Interviewer: What is the target, and where does the binder sit?

Designer: It is UPF0358 protein PM3016_5282 from Bacillales, or possibly one domain of it. The site is mostly helical and mixes hydrophobic and charged side chains. All the structures and outcomes here are computed, not measured.

Interviewer: The target sequence is: MSSDVLLSLSQKALQLLQEDADKIEKLIEVQMENLTTRKCPLYEEVLDTQIYGLSREIDFAIRAELVQETAGKQILVKLERNLAALYEAMSQNKE

The starting design, an 84-residue minibinder, is: PSEAEEIRGLANVMFFFFKIVANAPEANPLAVKAAKSVEDEYGKKVVRRSLELVKKMARKMKDPEEGRKVEKIASFLLEELEKS

Predicted complex (target, then binder):
Amino acid sequence: MSSDVLLSLSQKALQLLQEDADKIEKLIEVQMENLTTRKCPLYEEVLDTQIYGLSREIDFAIRAELVQETAGKQILVKLERNLAALYEAMSQNKE
Amino acid sequence: PSEAEEIRGLANVMFFFFKIVANAPEANPLAVKAAKSVEDEYGKKVVRRSLELVKKMARKMKDPEEGRKVEKIASFLLEELEKS
């Protein structure tokens, strides 16, 4: 397979994975904002489900040799840090 | 997760990546390699059911030509799965 085609597919796969990660980051940001305005939608199960789904996409991309394991894991590490920050804020906002 | 949740989750992931590789048929061997790796983890039954679900999802795609390409990849992998 041509190295130019493989690079293009790898770049597209990583781009789409990052787009999915950005959507999850936006959901986390919205939930953080809801805490400060005392609006409490039930995003927690949705966030866990979304991150799990992304981890499955990343795993398949790595197995298909389109994404390097380190690049895929860095996407998840960033999301897990953002989620941990949300959970910390939720713990401090309980009444 | 339940077996049904595993089947649906795997189908969603495969559908995502088959759309990517459908536009570059020379990437089909990578999809075959990934499907075999997934078969070792989930077992033949789950992978077969997931590929069947991908075929149904492909038939509902807004672009029928892209749907046919995705369906052909899933069908090819189902044939490969039955050989192993």

The first round changes the binder with F17->H and E41->Y. Keep or toss?

Designer: Toss; predicted binding worsens. F17, on the binder's first helix, lies against target E57, F60, A61 and L66, while E41, on its second, forms a salt bridge with target R63. The variant cannot be placed reliably. Losing either hydrophobic bulk or the charge pair could be responsible.

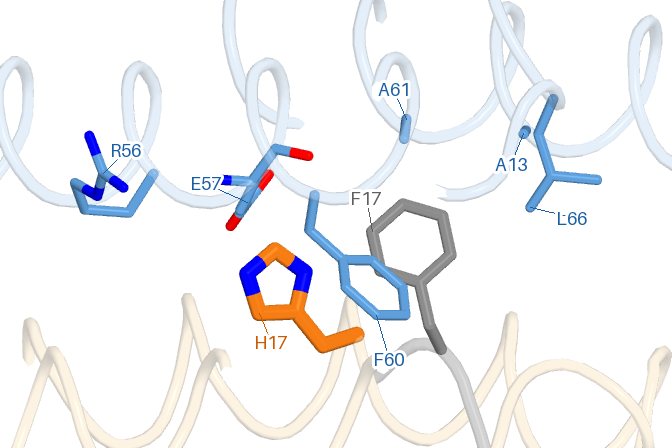
F17->H near target E57, F60, A61 and L66, with the old side chain gray, the new one orange and target residues blue. Here and below, any dashes link polar atoms that lie close in one sampled model; the text goes by what most predictions agree on, which may be fewer bonds.

Interviewer: Before I order L10->Y with E26->W, do they hurt binding?

Designer: Yes, modelled binding suffers. Binder L10, on the first helix, only grazes target R56, and binder E26, on the second, rests against target M1. With both aromatics installed, no dependable complex emerges, so the contacts cannot tell us which is at fault.

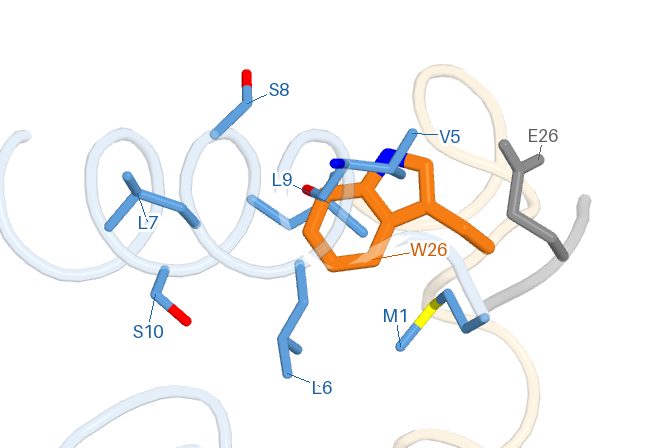
E26->W, with the variant laid onto the earlier design's pose, near target M1, V5, L6 and L9.

Interviewer: Tell me whether S37->K with V38->E affects binding.

Designer: It seems to: predicted binding weakens. On the binder's second helix, S37 has a backbone hydrogen bond with target R63, and V38 covers target F60 and R63. The variant's placement is uncertain. A charge against that phenyl ring may be costly, though the lysine could also contribute. The start remains the working design.

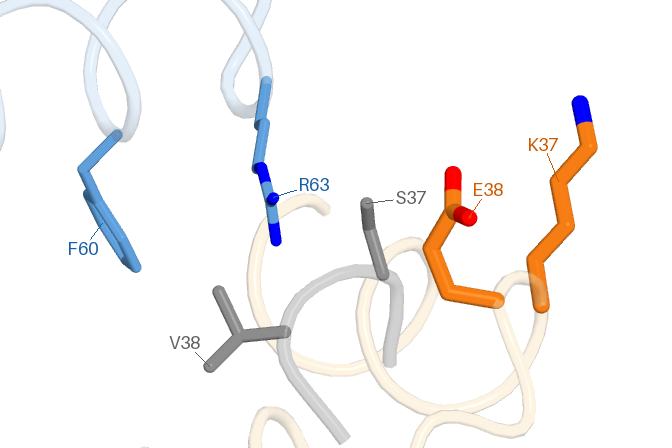
S37->K and V38->E, with the variant laid onto the earlier design's pose, beside target F60 and R63.

Interviewer: G9->I with F76->N: keep or toss, binding-wise?

Designer: Keep; predicted binding improves greatly. Binder G9, on the first helix, hardly reaches target R56, whereas isoleucine lies against both R56 and Y52. Binder P1 also meets that tyrosine now. Position 76, on the binder's fourth helix, has no stable target contact before or after. Isoleucine plausibly adds hydrophobic surface and steadies the helix, but the changes come together, so neither gets sole credit. Both enter the working design.

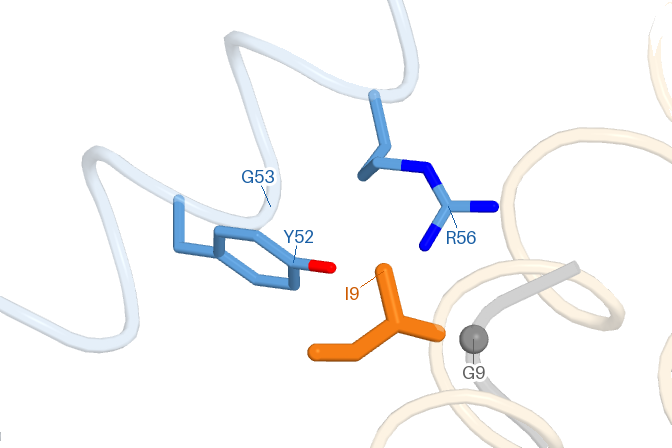
G9->I beside target Y52, G53 and R56.

Interviewer: Before S37->H goes on the order sheet, does it hurt?

Designer: No, it's predicted to be essentially neutral. Like serine, histidine touches and hydrogen-bonds to target R63. It adds contact with target F60 but gives up the backbone hydrogen bond. Gains and losses here and elsewhere may cancel, and the working design keeps S37.

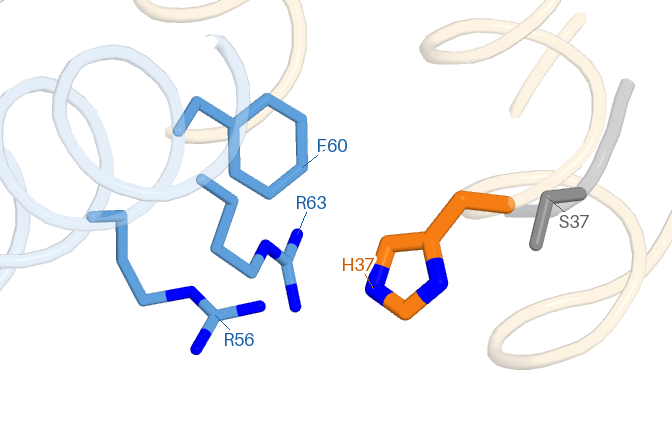
S37->H, with the old binder laid onto the new pose, near target R56, F60 and R63.

Interviewer: Does L30->P affect how the binder binds?

Designer: It appears to: computed binding weakens, so leucine stays. Binder L30 touches target M1, A64 and L66, and proline no longer reaches L66. Proline also lacks the backbone amide hydrogen used in helical bonding, so it may disturb the second helix.

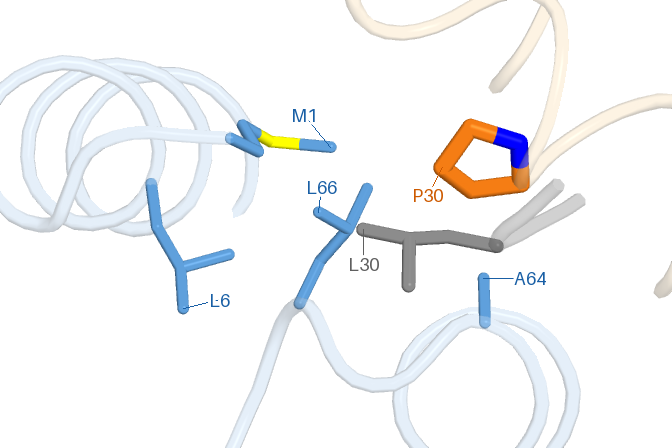
L30->P among target M1, L6, A64 and L66.

Interviewer: F17->D: keep or toss?

Designer: Toss; predicted binding is far worse. In the working design, the ring sits against target F60, A61 and L66. Aspartate leaves no convincing bound arrangement. A short, charged side chain probably pays heavily for shedding water on that hydrophobic patch, which also fits the earlier histidine-containing variant.

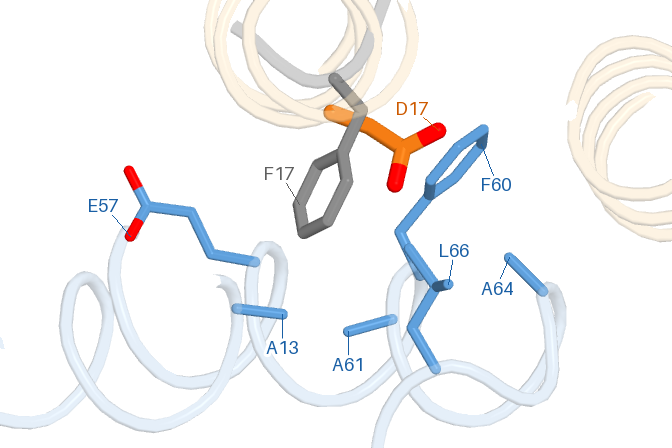
F17->D near target E57, F60, A61 and L66.

Interviewer: Before I order V13->L, does it harm binding?

Designer: Yes, modelled binding suffers badly. Binder V13, on the first helix, nestles against target R56, E57 and F60, and the leucine variant has no trustworthy placement. Both side chains are hydrophobic, so I suspect the space is too tight for anything longer than valine.

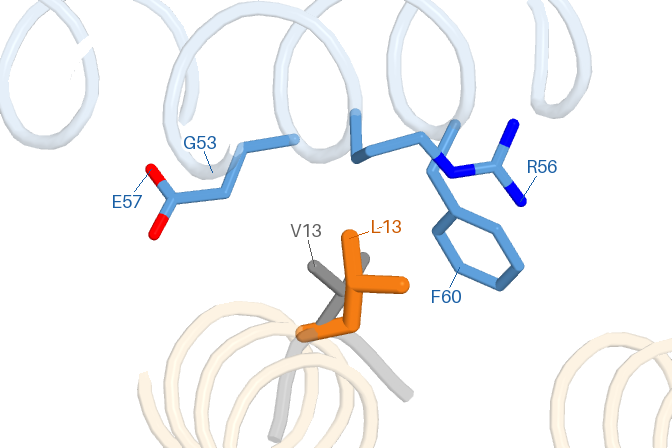
V13->L beside target G53, R56, E57 and F60.

Interviewer: Tell me whether M14->W makes a difference.

Designer: It seems to: predicted binding improves, and W14 joins the working design. Both side chains reach from the first helix to target F60, but tryptophan's broad ring may suit that aromatic partner better than flexible methionine. Binder A27 also picks up target L9, although some contacts disappear, including binder F17 with target L66.

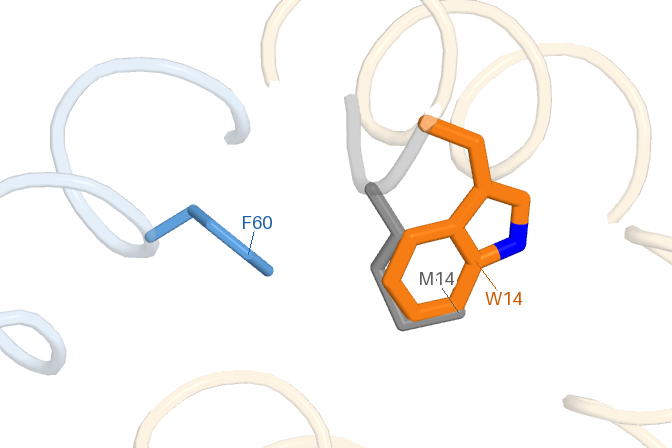
M14->W beside target F60.

Interviewer: F16->K: keep it or toss it?

Designer: Keep; computed binding improves. Binder F16, on the first helix, touches target L16, L17, E57, F60 and A61. Lysine retains target L16 and forms salt bridges with target D20 and E57, while binder F17 gains target L16, E57 and A61. A hydrocarbon stem with a positive tip seems to suit this partly greasy, partly acidic spot, at least in this design. K16 carries forward.

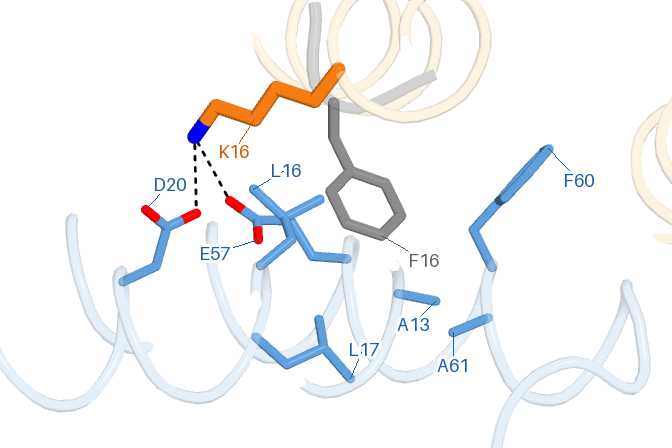
F16->K among target L16, L17, D20, E57 and F60.

Interviewer: Before I add I20->M with L30->M to the order, do they hurt?

Designer: Yes, binding is expected to suffer. At position 20, on the binder's first helix, methionine keeps target K12 but trades target L16 for A13. Binder M30 extends beyond target M1 to L6 and L66. Elsewhere, binder F17 loses target L16. Those losses, or methionine's flexibility, may outweigh the added reach, but I cannot separate the two changes.

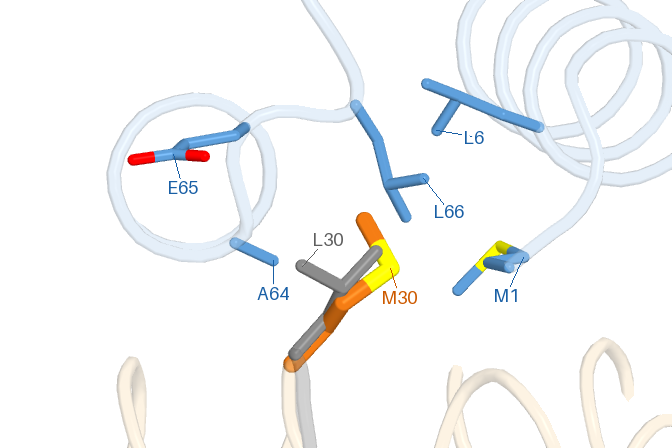
L30->M near target M1, L6, A64 and L66.

Interviewer: Does I20->F, on its own, affect binding?

Designer: Apparently so: predicted binding weakens, and I20 stays. Isoleucine touches target K12 and L16, and phenylalanine adds target L9, A13 and L66. However, binder K16 and F17 both lose target L16, and F17 also loses target E57. The larger ring may make its contacts at its neighbours' expense.

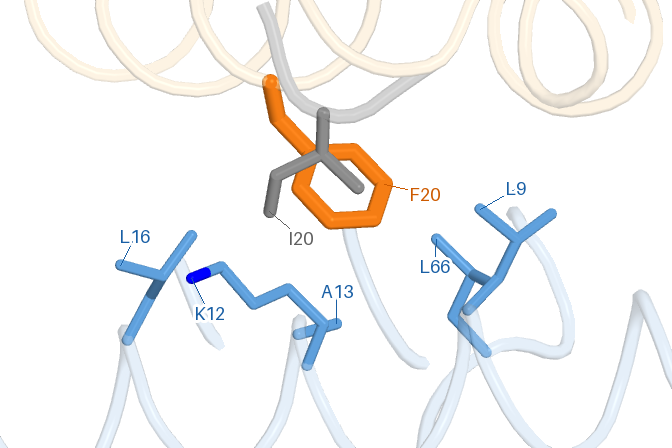
I20->F among target L9, K12, A13, L16 and L66.

Interviewer: V13->Y with A27->F: keep or toss?

Designer: Toss; modelled binding worsens sharply. Tyrosine gives up valine's contact with target R56, reaches target L16, L17 and A61, and hydrogen-bonds to the backbone of target A13. Binder F17 loses target E57 and A61. On the binder's second helix, A27 only brushes target M1 and L9, while F27 lies against target V5, S8 and L9. Crowding at position 13 would fit the leucine result, though F27 may share the blame.

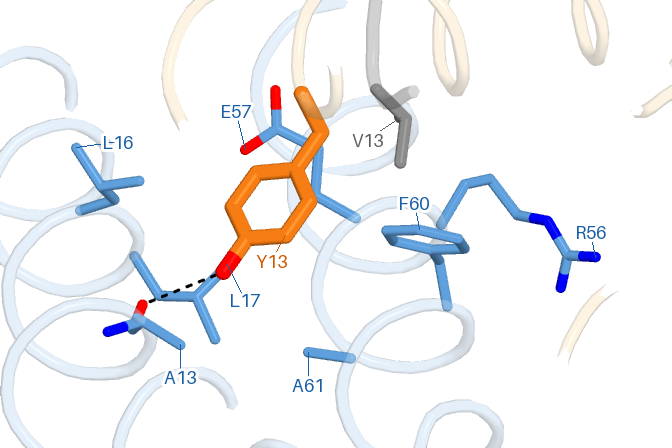
V13->Y near target A13, L16, R56, E57 and F60.

Interviewer: If I order V13->K, does binding suffer?

Designer: Yes, severely, according to the prediction. Valine's fit against target R56, E57 and F60 gives way to a complex that cannot be modelled with confidence. Lysine could in principle pair with target E57, but it is long and would also approach positively charged target R56. Limited room again seems likely.

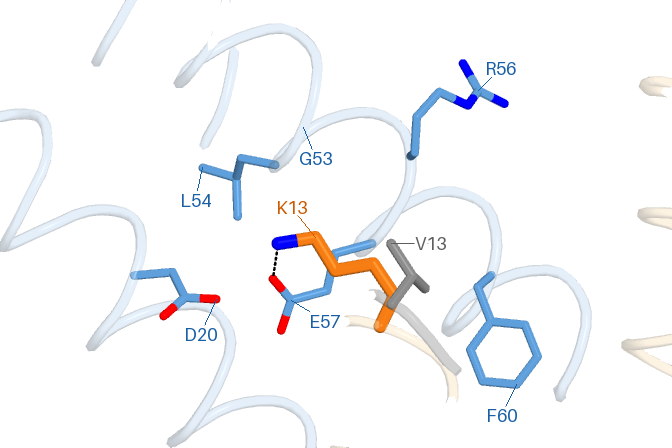
V13->K near target D20, R56, E57 and F60.

Interviewer: Tell me whether V21->E with A31->L affects binding.

Designer: It seems to: predicted binding improves, and both enter the working design. Binder position 21, on the first helix, makes no lasting target contact either way. Neither does A31 on the second helix, but leucine there reaches target F60. Binder E26 and A27 also gain target L9. Fuller enclosure of target F60 is a plausible explanation, although no variant isolates the leucine.

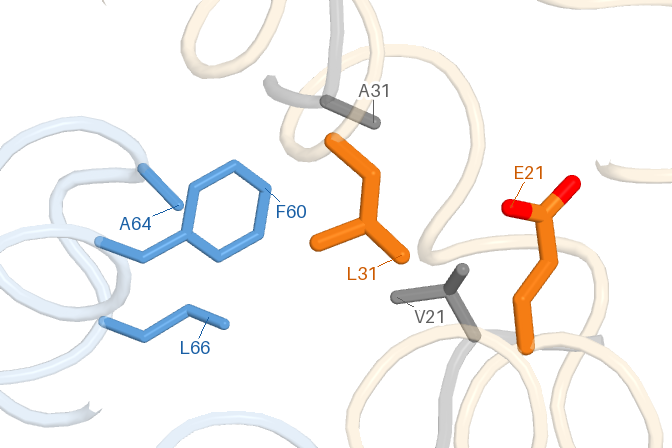
A31->L and V21->E with target F60, A64 and L66.

Interviewer: K16->F, restoring the phenylalanine: keep or toss?

Designer: Either. Predicted binding is about the same, so K16 stays. Phenylalanine loses the salt bridges to target D20 and E57 but touches target L16, L17 and E57, so packing may compensate. Lysine's earlier advantage seems to depend on the surrounding design, and the contacts don't settle why.

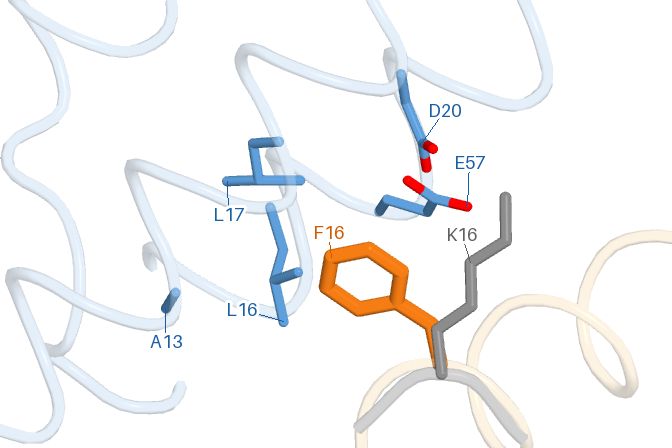
K16->F beside target L16, L17, D20 and E57.

Interviewer: Before I put M57->K on the order sheet, does it hurt?

Designer: No, it's essentially neutral in the model. Binder position 57 is on the third helix, where neither side chain holds a contact with the target, which probably explains the indifference. The working design retains methionine.

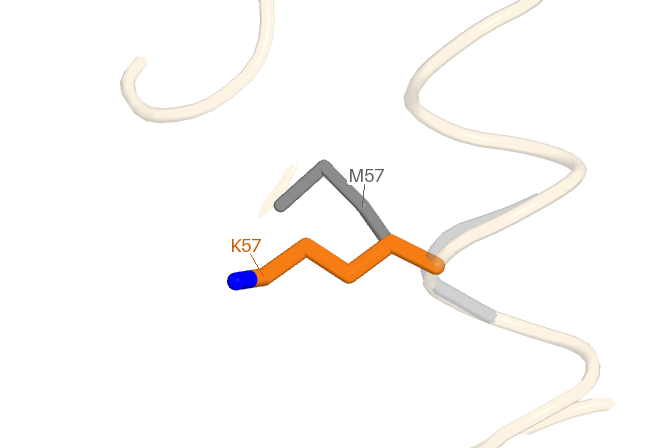
M57->K on the binder, with no target residue close enough to be drawn.

Interviewer: Which design ranks best overall?

Designer: The one carrying G9->I, M14->W, F16->K, V21->E, A31->L and F76->N. It is predicted to bind far better than the start, with a confidently modelled interface.

Its sequence is: PSEAEEIRILANVWFKFFKIEANAPEANPLLVKAAKSVEDEYGKKVVRRSLELVKKMARKMKDPEEGRKVEKIASNLLEELEKS

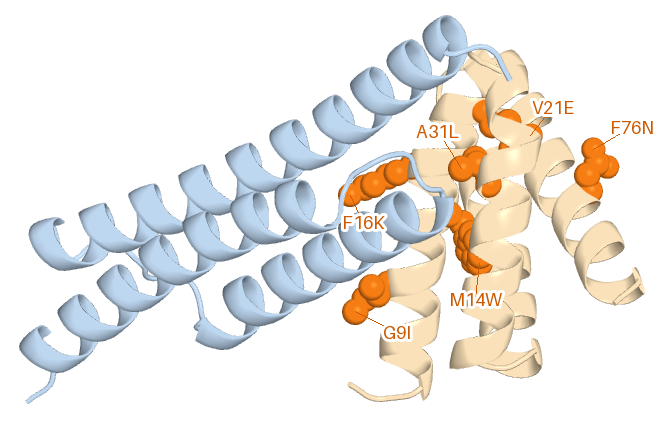
The whole final complex, with the target pale blue, the binder pale orange and side chains that differ from the start as orange spheres.

Interviewer: So what does this target want from a binder?

Designer: The predictions favor a hydrophobic enclosure around target F60, built from the binder's first two helices: compact V13, aromatic W14 and F17, and aliphatic L31, A34 and V38. Beside it, the best design sets binder I9 against target Y52 and R56, and keeps isoleucine at binder position 20 and leucine at 30.

Polar partners border that core. Binder K33 pairs with target E65, binder S37 and E41 engage target R63, and binder Y42 hydrogen-bonds to target R56. Binder position 16 can offer lysine to target D20 and E57, though phenylalanine does about as well in the final setting.

On the binder, the predictions argue most strongly against anything larger than valine at 13 and against aspartate at 17. They also disfavor phenylalanine at 20 and proline at 30. Extra bulk seems useful only where it leaves the central packing around target F60 in place.